Stepwise changes to a minibinder against a TNT domain

The target was a TNT domain-containing protein from Pseudomonadota, possibly a single domain of it. Its site spanned helices, strands and loops, mixing basic side chains with aromatic surfaces.

Target sequence: MEGKVQEDLGIWPPNNGAYGPVEKVTLKPDDFVDRYGTPKGTFISPEGVLFEERALPSSSLNAPYNVYEILKPIEDVSKAKALPWFGQPGQGTQYKLSKPVQWYLDNGYLKEVTR

Starting sequence of the 69-residue minibinder: MSMEEIERKLKELEKLMEELEKKFPDSKFAKDILKYAREFVREARKSRKLLWQDFFEMKEVLKEAIKEN

Here is the predicted structure of the unmutated complex.
Amino acid sequence: MEGKVQEDLGIWPPNNGAYGPVEKVTLKPDDFVDRYGTPKGTFISPEGVLFEERALPSSSLNAPYNVYEILKPIEDVSKAKALPWFGQPGQGTQYKLSKPVQWYLDNGYLKEVTR
Amino acid sequence: MSMEEIERKLKELEKLMEELEKKFPDSKFAKDILKYAREFVREARKSRKLLWQDFFEMKEVLKEAIKEN
């Protein structure tokens, strides 16, 4: 109930959804990440993090889902656990990029993977 | 989301885009962000669709760029 109200009112979690410490990391080539959402957004996770662990609004299940392969090191990435929000348990690893996913696709840092 | 609400949110982004461009007119990072933000706004108006997850994420990119760059 609380999570549906948060989604209906557009109440986004504080601190970009980070729960606990935020670490700046570099993502490595040959790793895979995924995202529920269009490439216009900035949040990705290691491939396979469960939807409910990402603490996204339930409407994000209807958003595109894509897997990306990392082709070049991606610097300045904020790594954190997802804050429980939208009625979801959260605590899965999230990466926040400093640019939209589409930028990384256009510049050869990521490529979409067909599963 | 209603068309009225979508337009209100897109105008909020455009205000941030103007602020970013004014503050850092010669920054490649800012120019790159502005390119994708303009396309975001254009596509949302054309499609009459705005995923508010994407809106929030774009808003935060613009706000951080204004603060840092």

All structures and binding effects were computed, not measured, and may be mistaken. Each step made one change to the parent sequence, meaning the best design up to that point.

Step 1 put glutamate in place of Asp32, a binder helix 2 residue that grazed target Trp103. Applied to the parent sequence, the change was predicted to be roughly neutral for binding and was not kept. The longer side chain hydrogen-bonded to Trp103, but binder Trp52 lost contact with target Glu7, perhaps offsetting the gain.

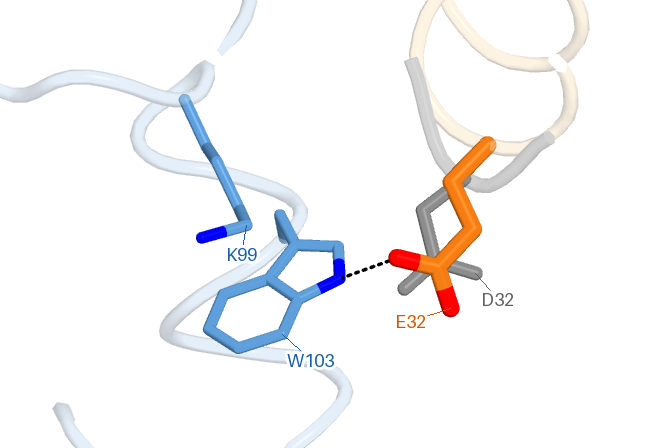
Glutamate (orange) in place of binder Asp32 (gray), with target Lys99 and Trp103 (blue). In every panel, a dashed line is a polar contact in that particular model; the text follows the consensus of the predictions, so the two can differ.

Step 2 put proline in place of Glu64, which formed a salt bridge from helix 3 to target Lys96. According to the prediction, the variant bound worse than the parent sequence. It had no reliable pose, but proline removed the charge and probably strained the helix.

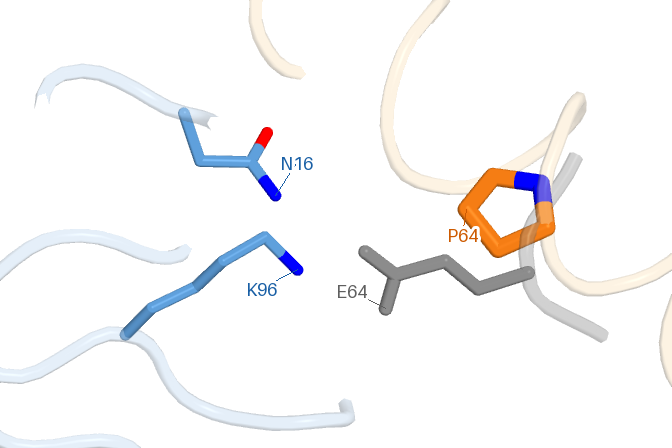
Proline in place of Glu64, with target Asn16 and Lys96.

Step 3 put tyrosine in place of Glu57 in helix 3. The glutamate paired with target Arg35, lay against Gly41 and Phe43, and hydrogen-bonded to the backbone of Thr42 and Phe43. With this change, modelled binding went down. No dependable pose emerged; a bulky neutral ring presumably could not replace a carboxylate that served both an arginine and the backbone.

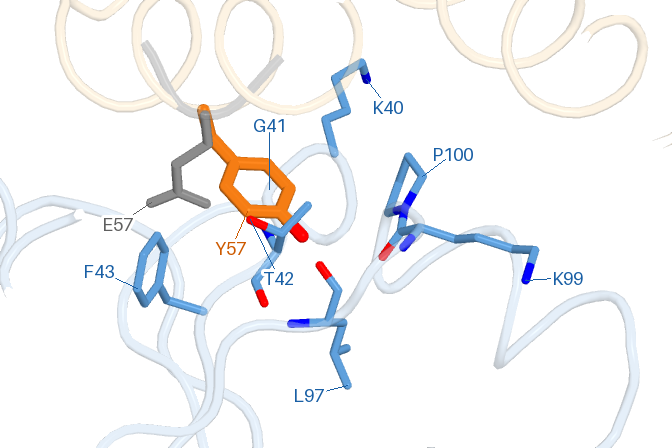
Tyrosine in place of Glu57, overlaid on the parent pose, with target Gly41, Thr42 and Phe43.

Step 4 put asparagine in place of Asp54, a helix 3 residue that formed a salt bridge with target Arg35 and touched Thr38. Binding was expected to be weaker than the parent sequence's. The variant could not be placed with confidence. Since asparagine is nearly the same size, the missing charge was the likely cause.

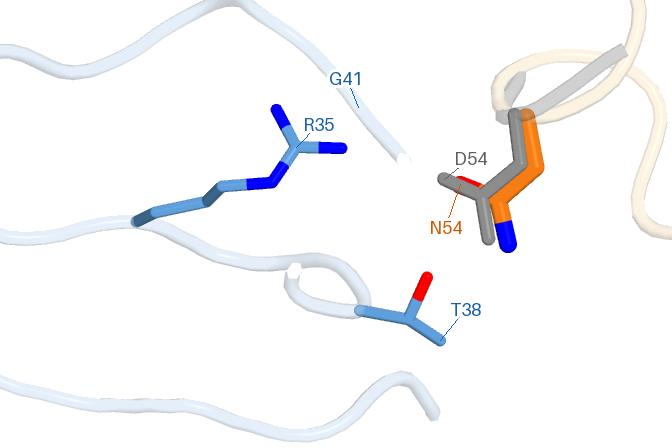
Asparagine in place of Asp54, overlaid on the parent pose, with target Arg35, Thr38 and Gly41.

Step 5 put methionine in place of Phe56, which reached from helix 3 to target Trp12. Predicted target engagement was comparable, and the parent sequence stayed. Methionine still rested against Trp12, suggesting that a flexible hydrophobic chain could stand in for the ring.

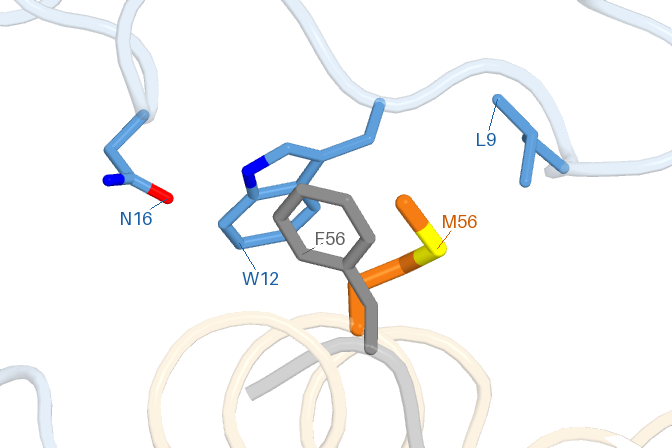
Methionine in place of Phe56, with target Leu9, Trp12 and Asn16.

Step 6 put tyrosine in place of Asp32, at the edge of target Trp103. In computed binding, the advantage went to the parent sequence. There was no trustworthy pose to explain why, though the site's tolerance of glutamate suggested trouble with the ring's bulk or the lost charge.

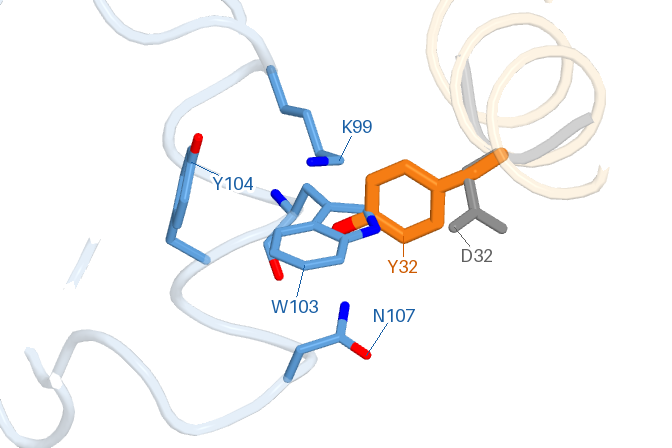
Tyrosine in place of Asp32, overlaid on the parent pose, with target Lys99, Trp103 and Asn107.

Step 7 put leucine in place of Asp54, the partner of target Arg35 and Thr38. The change was predicted to disfavor binding. The pose was again uncertain, but with both polar and hydrophobic neutral replacements faring worse, Arg35 appeared to need an acid here.

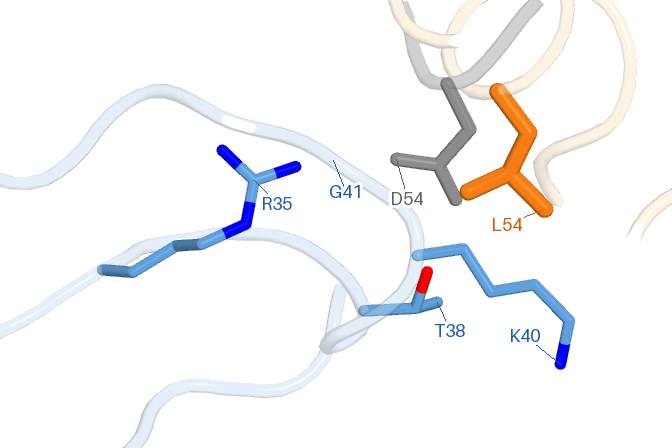
Leucine in place of Asp54, overlaid on the parent pose, with target Arg35, Thr38 and Lys40.

Step 8 put tyrosine in place of Leu51, which sat in the loop before helix 3 and touched target Ala63. The prediction had this variant binding better, and it became the parent sequence. Tyrosine spread across target Ser59, Asn62 and Ala63 and hydrogen-bonded to the Asn62 backbone. A broad ring with a polar tip probably suited this partly polar patch, even though binder Trp52 slipped off target Glu7.

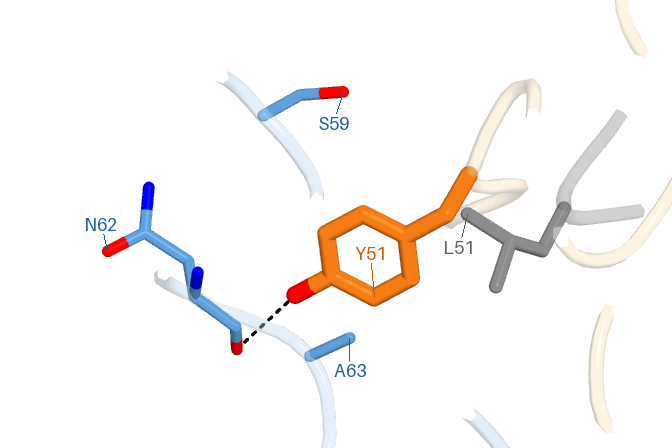
Tyrosine in place of Leu51, with target Ser59, Asn62 and Ala63.

Step 9 put aspartate in place of Phe29, a helix 2 residue then lying against target Lys99 and Trp103. Modelled binding fell. Aspartate formed a salt bridge with Lys99 but left Trp103, and binder Ile33 lost target Pro100. The new charge pair apparently did not repay the lost nonpolar packing.

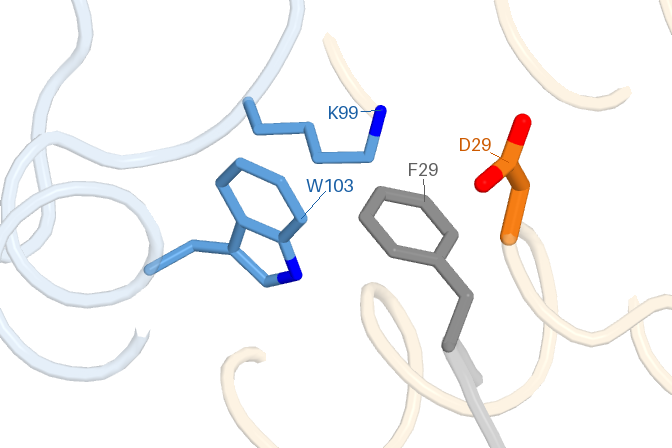
Aspartate in place of Phe29, with target Lys99 and Trp103.

Step 10 again put glutamate in place of Asp32, which still only brushed target Trp103, this time in a binder carrying Tyr51. Binding was expected to be stronger than the parent sequence's, and the change was kept. Glutamate hydrogen-bonded to Trp103 as before. Among other shifts, binder Tyr51 gained target Thr38 and Pro64 while losing its backbone hydrogen bond, and binder Gln53 gained target Gly37. Given the neutral result in step 1, the benefit seemed to depend on Tyr51, perhaps through a different seating of the binder.

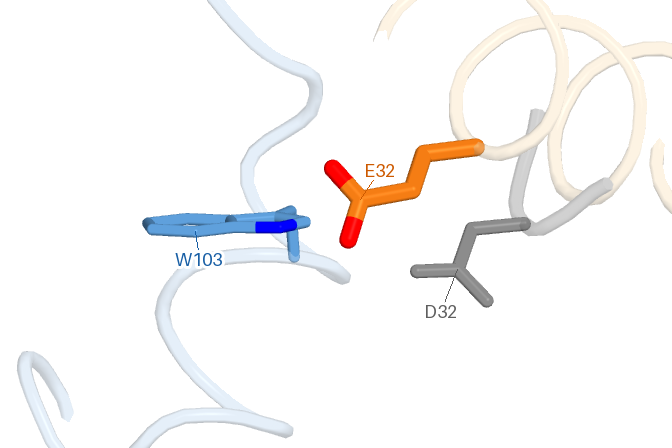
Glutamate in place of Asp32, with target Trp103.

Step 11 put glutamine in place of Phe56, the neighbor of target Trp12. Predicted engagement was reduced relative to the parent sequence. Glutamine still reached Trp12, as the similarly sized methionine had, so the indole ring probably preferred a nonpolar partner. Binder Met58 also lost contact with target Lys40.

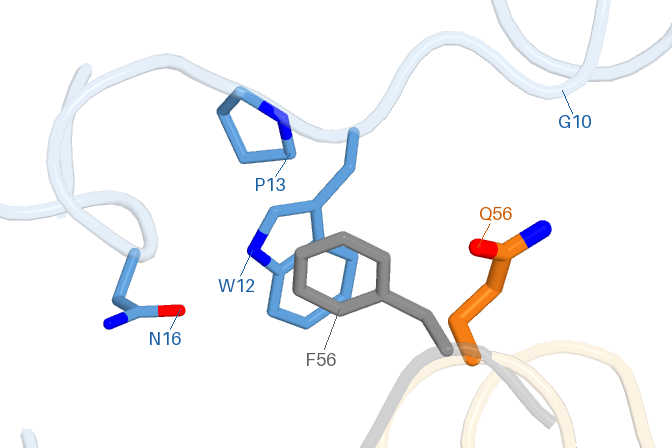
Glutamine in place of Phe56, with target Gly10, Trp12, Pro13 and Asn16.

Step 12 put tryptophan in place of Phe29, which leaned on target Lys99. In computed binding, the parent sequence held a large advantage. Tryptophan found no lasting target contact, and binder Val61 lost target Thr42. The larger ring may not have fitted where phenylalanine lay along the lysine.

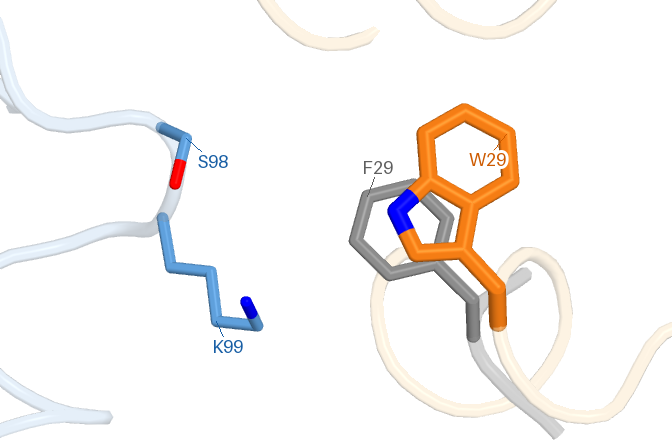
Tryptophan in place of Phe29, with target Ser98 and Lys99.

Step 13 put leucine in place of Val61, a helix 3 residue touching target Thr42. Applied to the parent sequence, the change was predicted to favor binding and was carried forward. Leucine reached target Pro100, and binder Phe56 gained target Gly10. Longer reach toward the nonpolar proline ring, and leucine's greater ease in a helix, could both have helped.

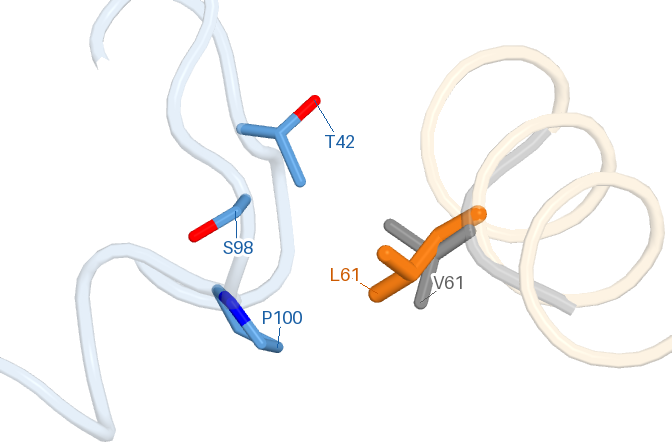
Leucine in place of Val61, with target Thr42, Ser98 and Pro100.

Step 14 put serine in place of Gln53 in helix 3. The glutamine hydrogen-bonded to target Ser60 and the backbone of target Tyr36, and lay against Gly37. According to the prediction, the variant bound worse than the parent sequence. Serine only skimmed target Arg35, Tyr36 and Ser60, and was probably too short to make either bond. Binder Glu43 also lost its salt bridge to target Lys40.

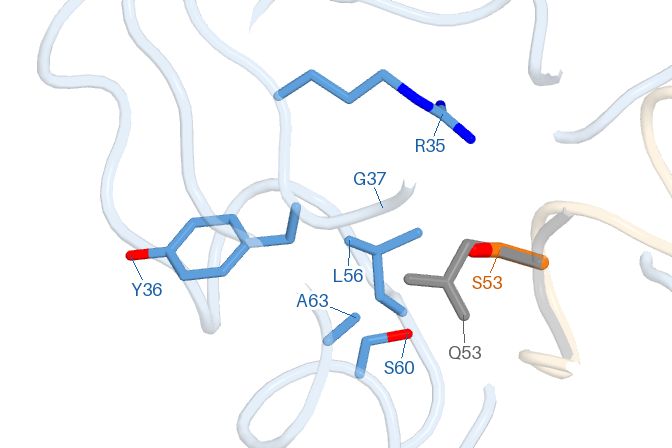
Serine in place of Gln53, with target Arg35, Tyr36, Gly37 and Ser60.

Step 15 put leucine in place of Trp52 in helix 3. The tryptophan touched target Glu7, Gly10, Ile11, Trp12, Pro57 and Phe86 and hydrogen-bonded to the Glu7 backbone. Modelled binding went up, and the variant became the parent sequence. Leucine touched only Glu7, so the contacts did not explain the gain.

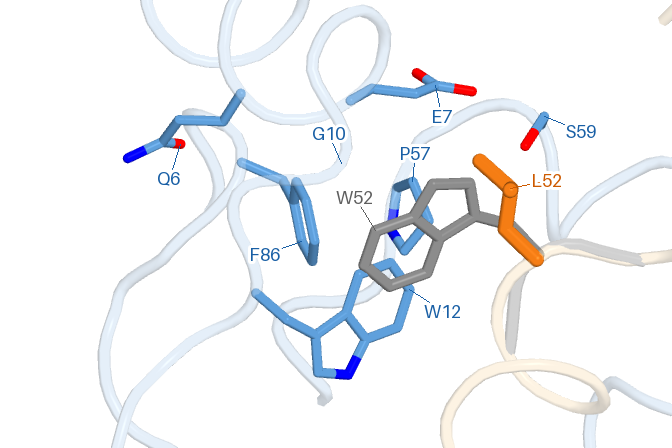
Leucine in place of Trp52, with target Glu7, Gly10, Trp12, Pro57 and Phe86.

Step 16 put arginine in place of Lys11, a helix 1 residue with no consistent target contact. Expected binding was on par with that of the parent sequence, which was retained. Arginine kept the charge and also stayed off the target, which likely explained the tie.

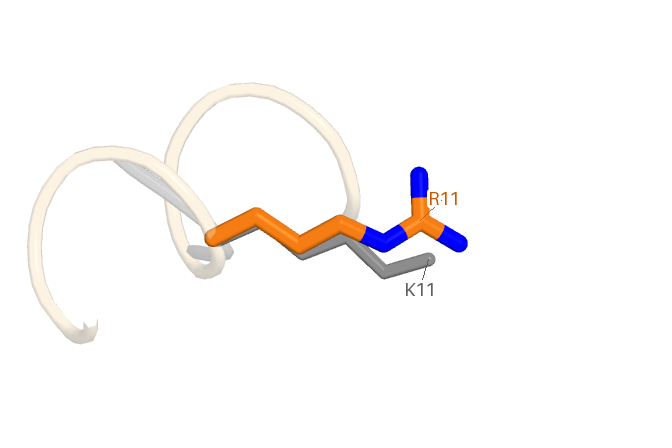
Arginine in place of Lys11, with no target residue near enough to draw.

Step 17 put alanine in place of Leu10, also in helix 1 and clear of the target. Predicted engagement was about the same, and the change was not kept. Alanine made no persistent contact either, consistent with this position lying outside the interface.

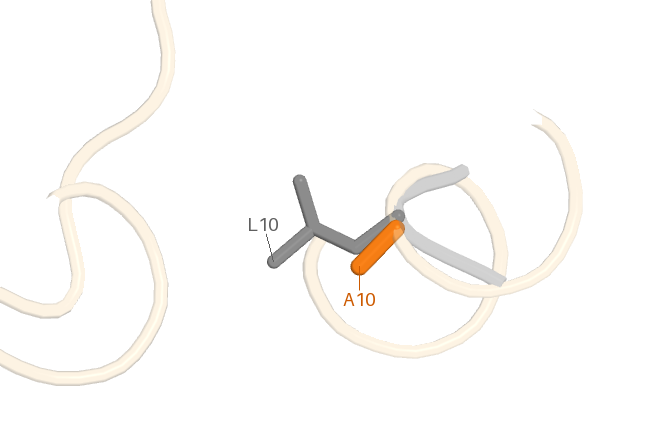
Alanine in place of Leu10, with no target residue within drawing range.

Step 18 put phenylalanine in place of binder Tyr36 in helix 2, which rested on target Pro100, Gln102 and Trp103 and hydrogen-bonded to Asp106. The computed binding comparison favored the parent sequence. Phenylalanine preserved the packing and added target Lys40 but could not bond to Asp106, pointing to the hydroxyl as the important loss.

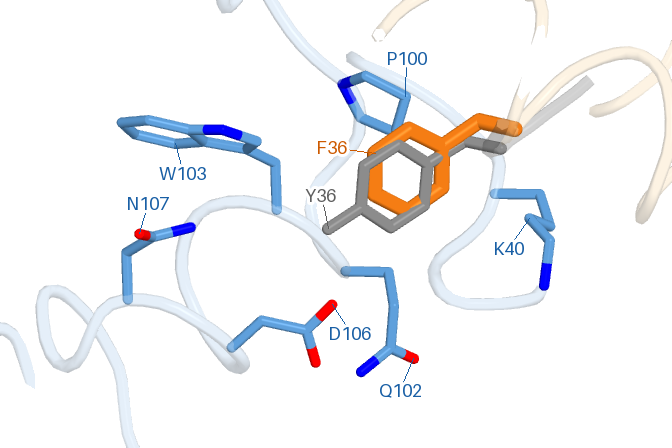
Phenylalanine in place of binder Tyr36, with target Pro100, Gln102, Trp103 and Asp106.

The best design was the one from step 15, carrying Glu32, Tyr51, Leu52 and Leu61. It was predicted to bind far better than the starting design, with a confidently modelled interface.

Final sequence: MSMEEIERKLKELEKLMEELEKKFPDSKFAKEILKYAREFVREARKSRKLYLQDFFEMKELLKEAIKEN

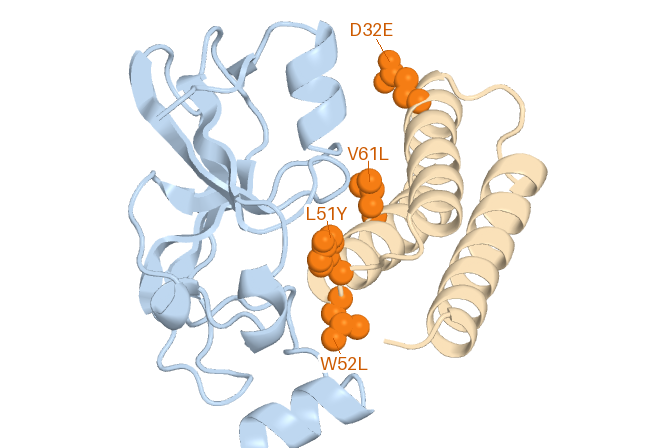
The final complex, with the target pale blue, the binder pale orange and side chains that differ from the start as orange spheres.

The predictions favored a polar center on binder helix 3: acids at 54 and 57 to meet target Arg35 and the nearby backbone, and a glutamine at 53 long enough to link target Ser60 with the target Tyr36 backbone. Around it, they favored nonpolar side chains, with phenylalanine or methionine at 56 against target Trp12, leucine at 61 against target Thr42 and Pro100, and leucine over tryptophan at 52. Tyrosine suited loop position 51 beside target Ala63. Binder Glu64 paired with target Lys96, although the proline change could not separate the value of that charge from helix shape.

On helix 2, the predictions favored phenylalanine at 29 along target Lys99 and tyrosine at 36 with its hydroxyl on target Asp106. Glutamate at 32 helped only once Tyr51 was present, and was not among the final model's steady contacts. Binder Glu39, Phe40, Glu43 and, from helix 3, Met58 surrounded target Lys40 but were never varied. The changes to avoid, by these predictions, were neutralizing the acids facing Arg35, shortening Gln53, removing the hydroxyl of binder Tyr36, and introducing proline at 64, glutamine at 56, tyrosine at 32, or aspartate and especially tryptophan at 29.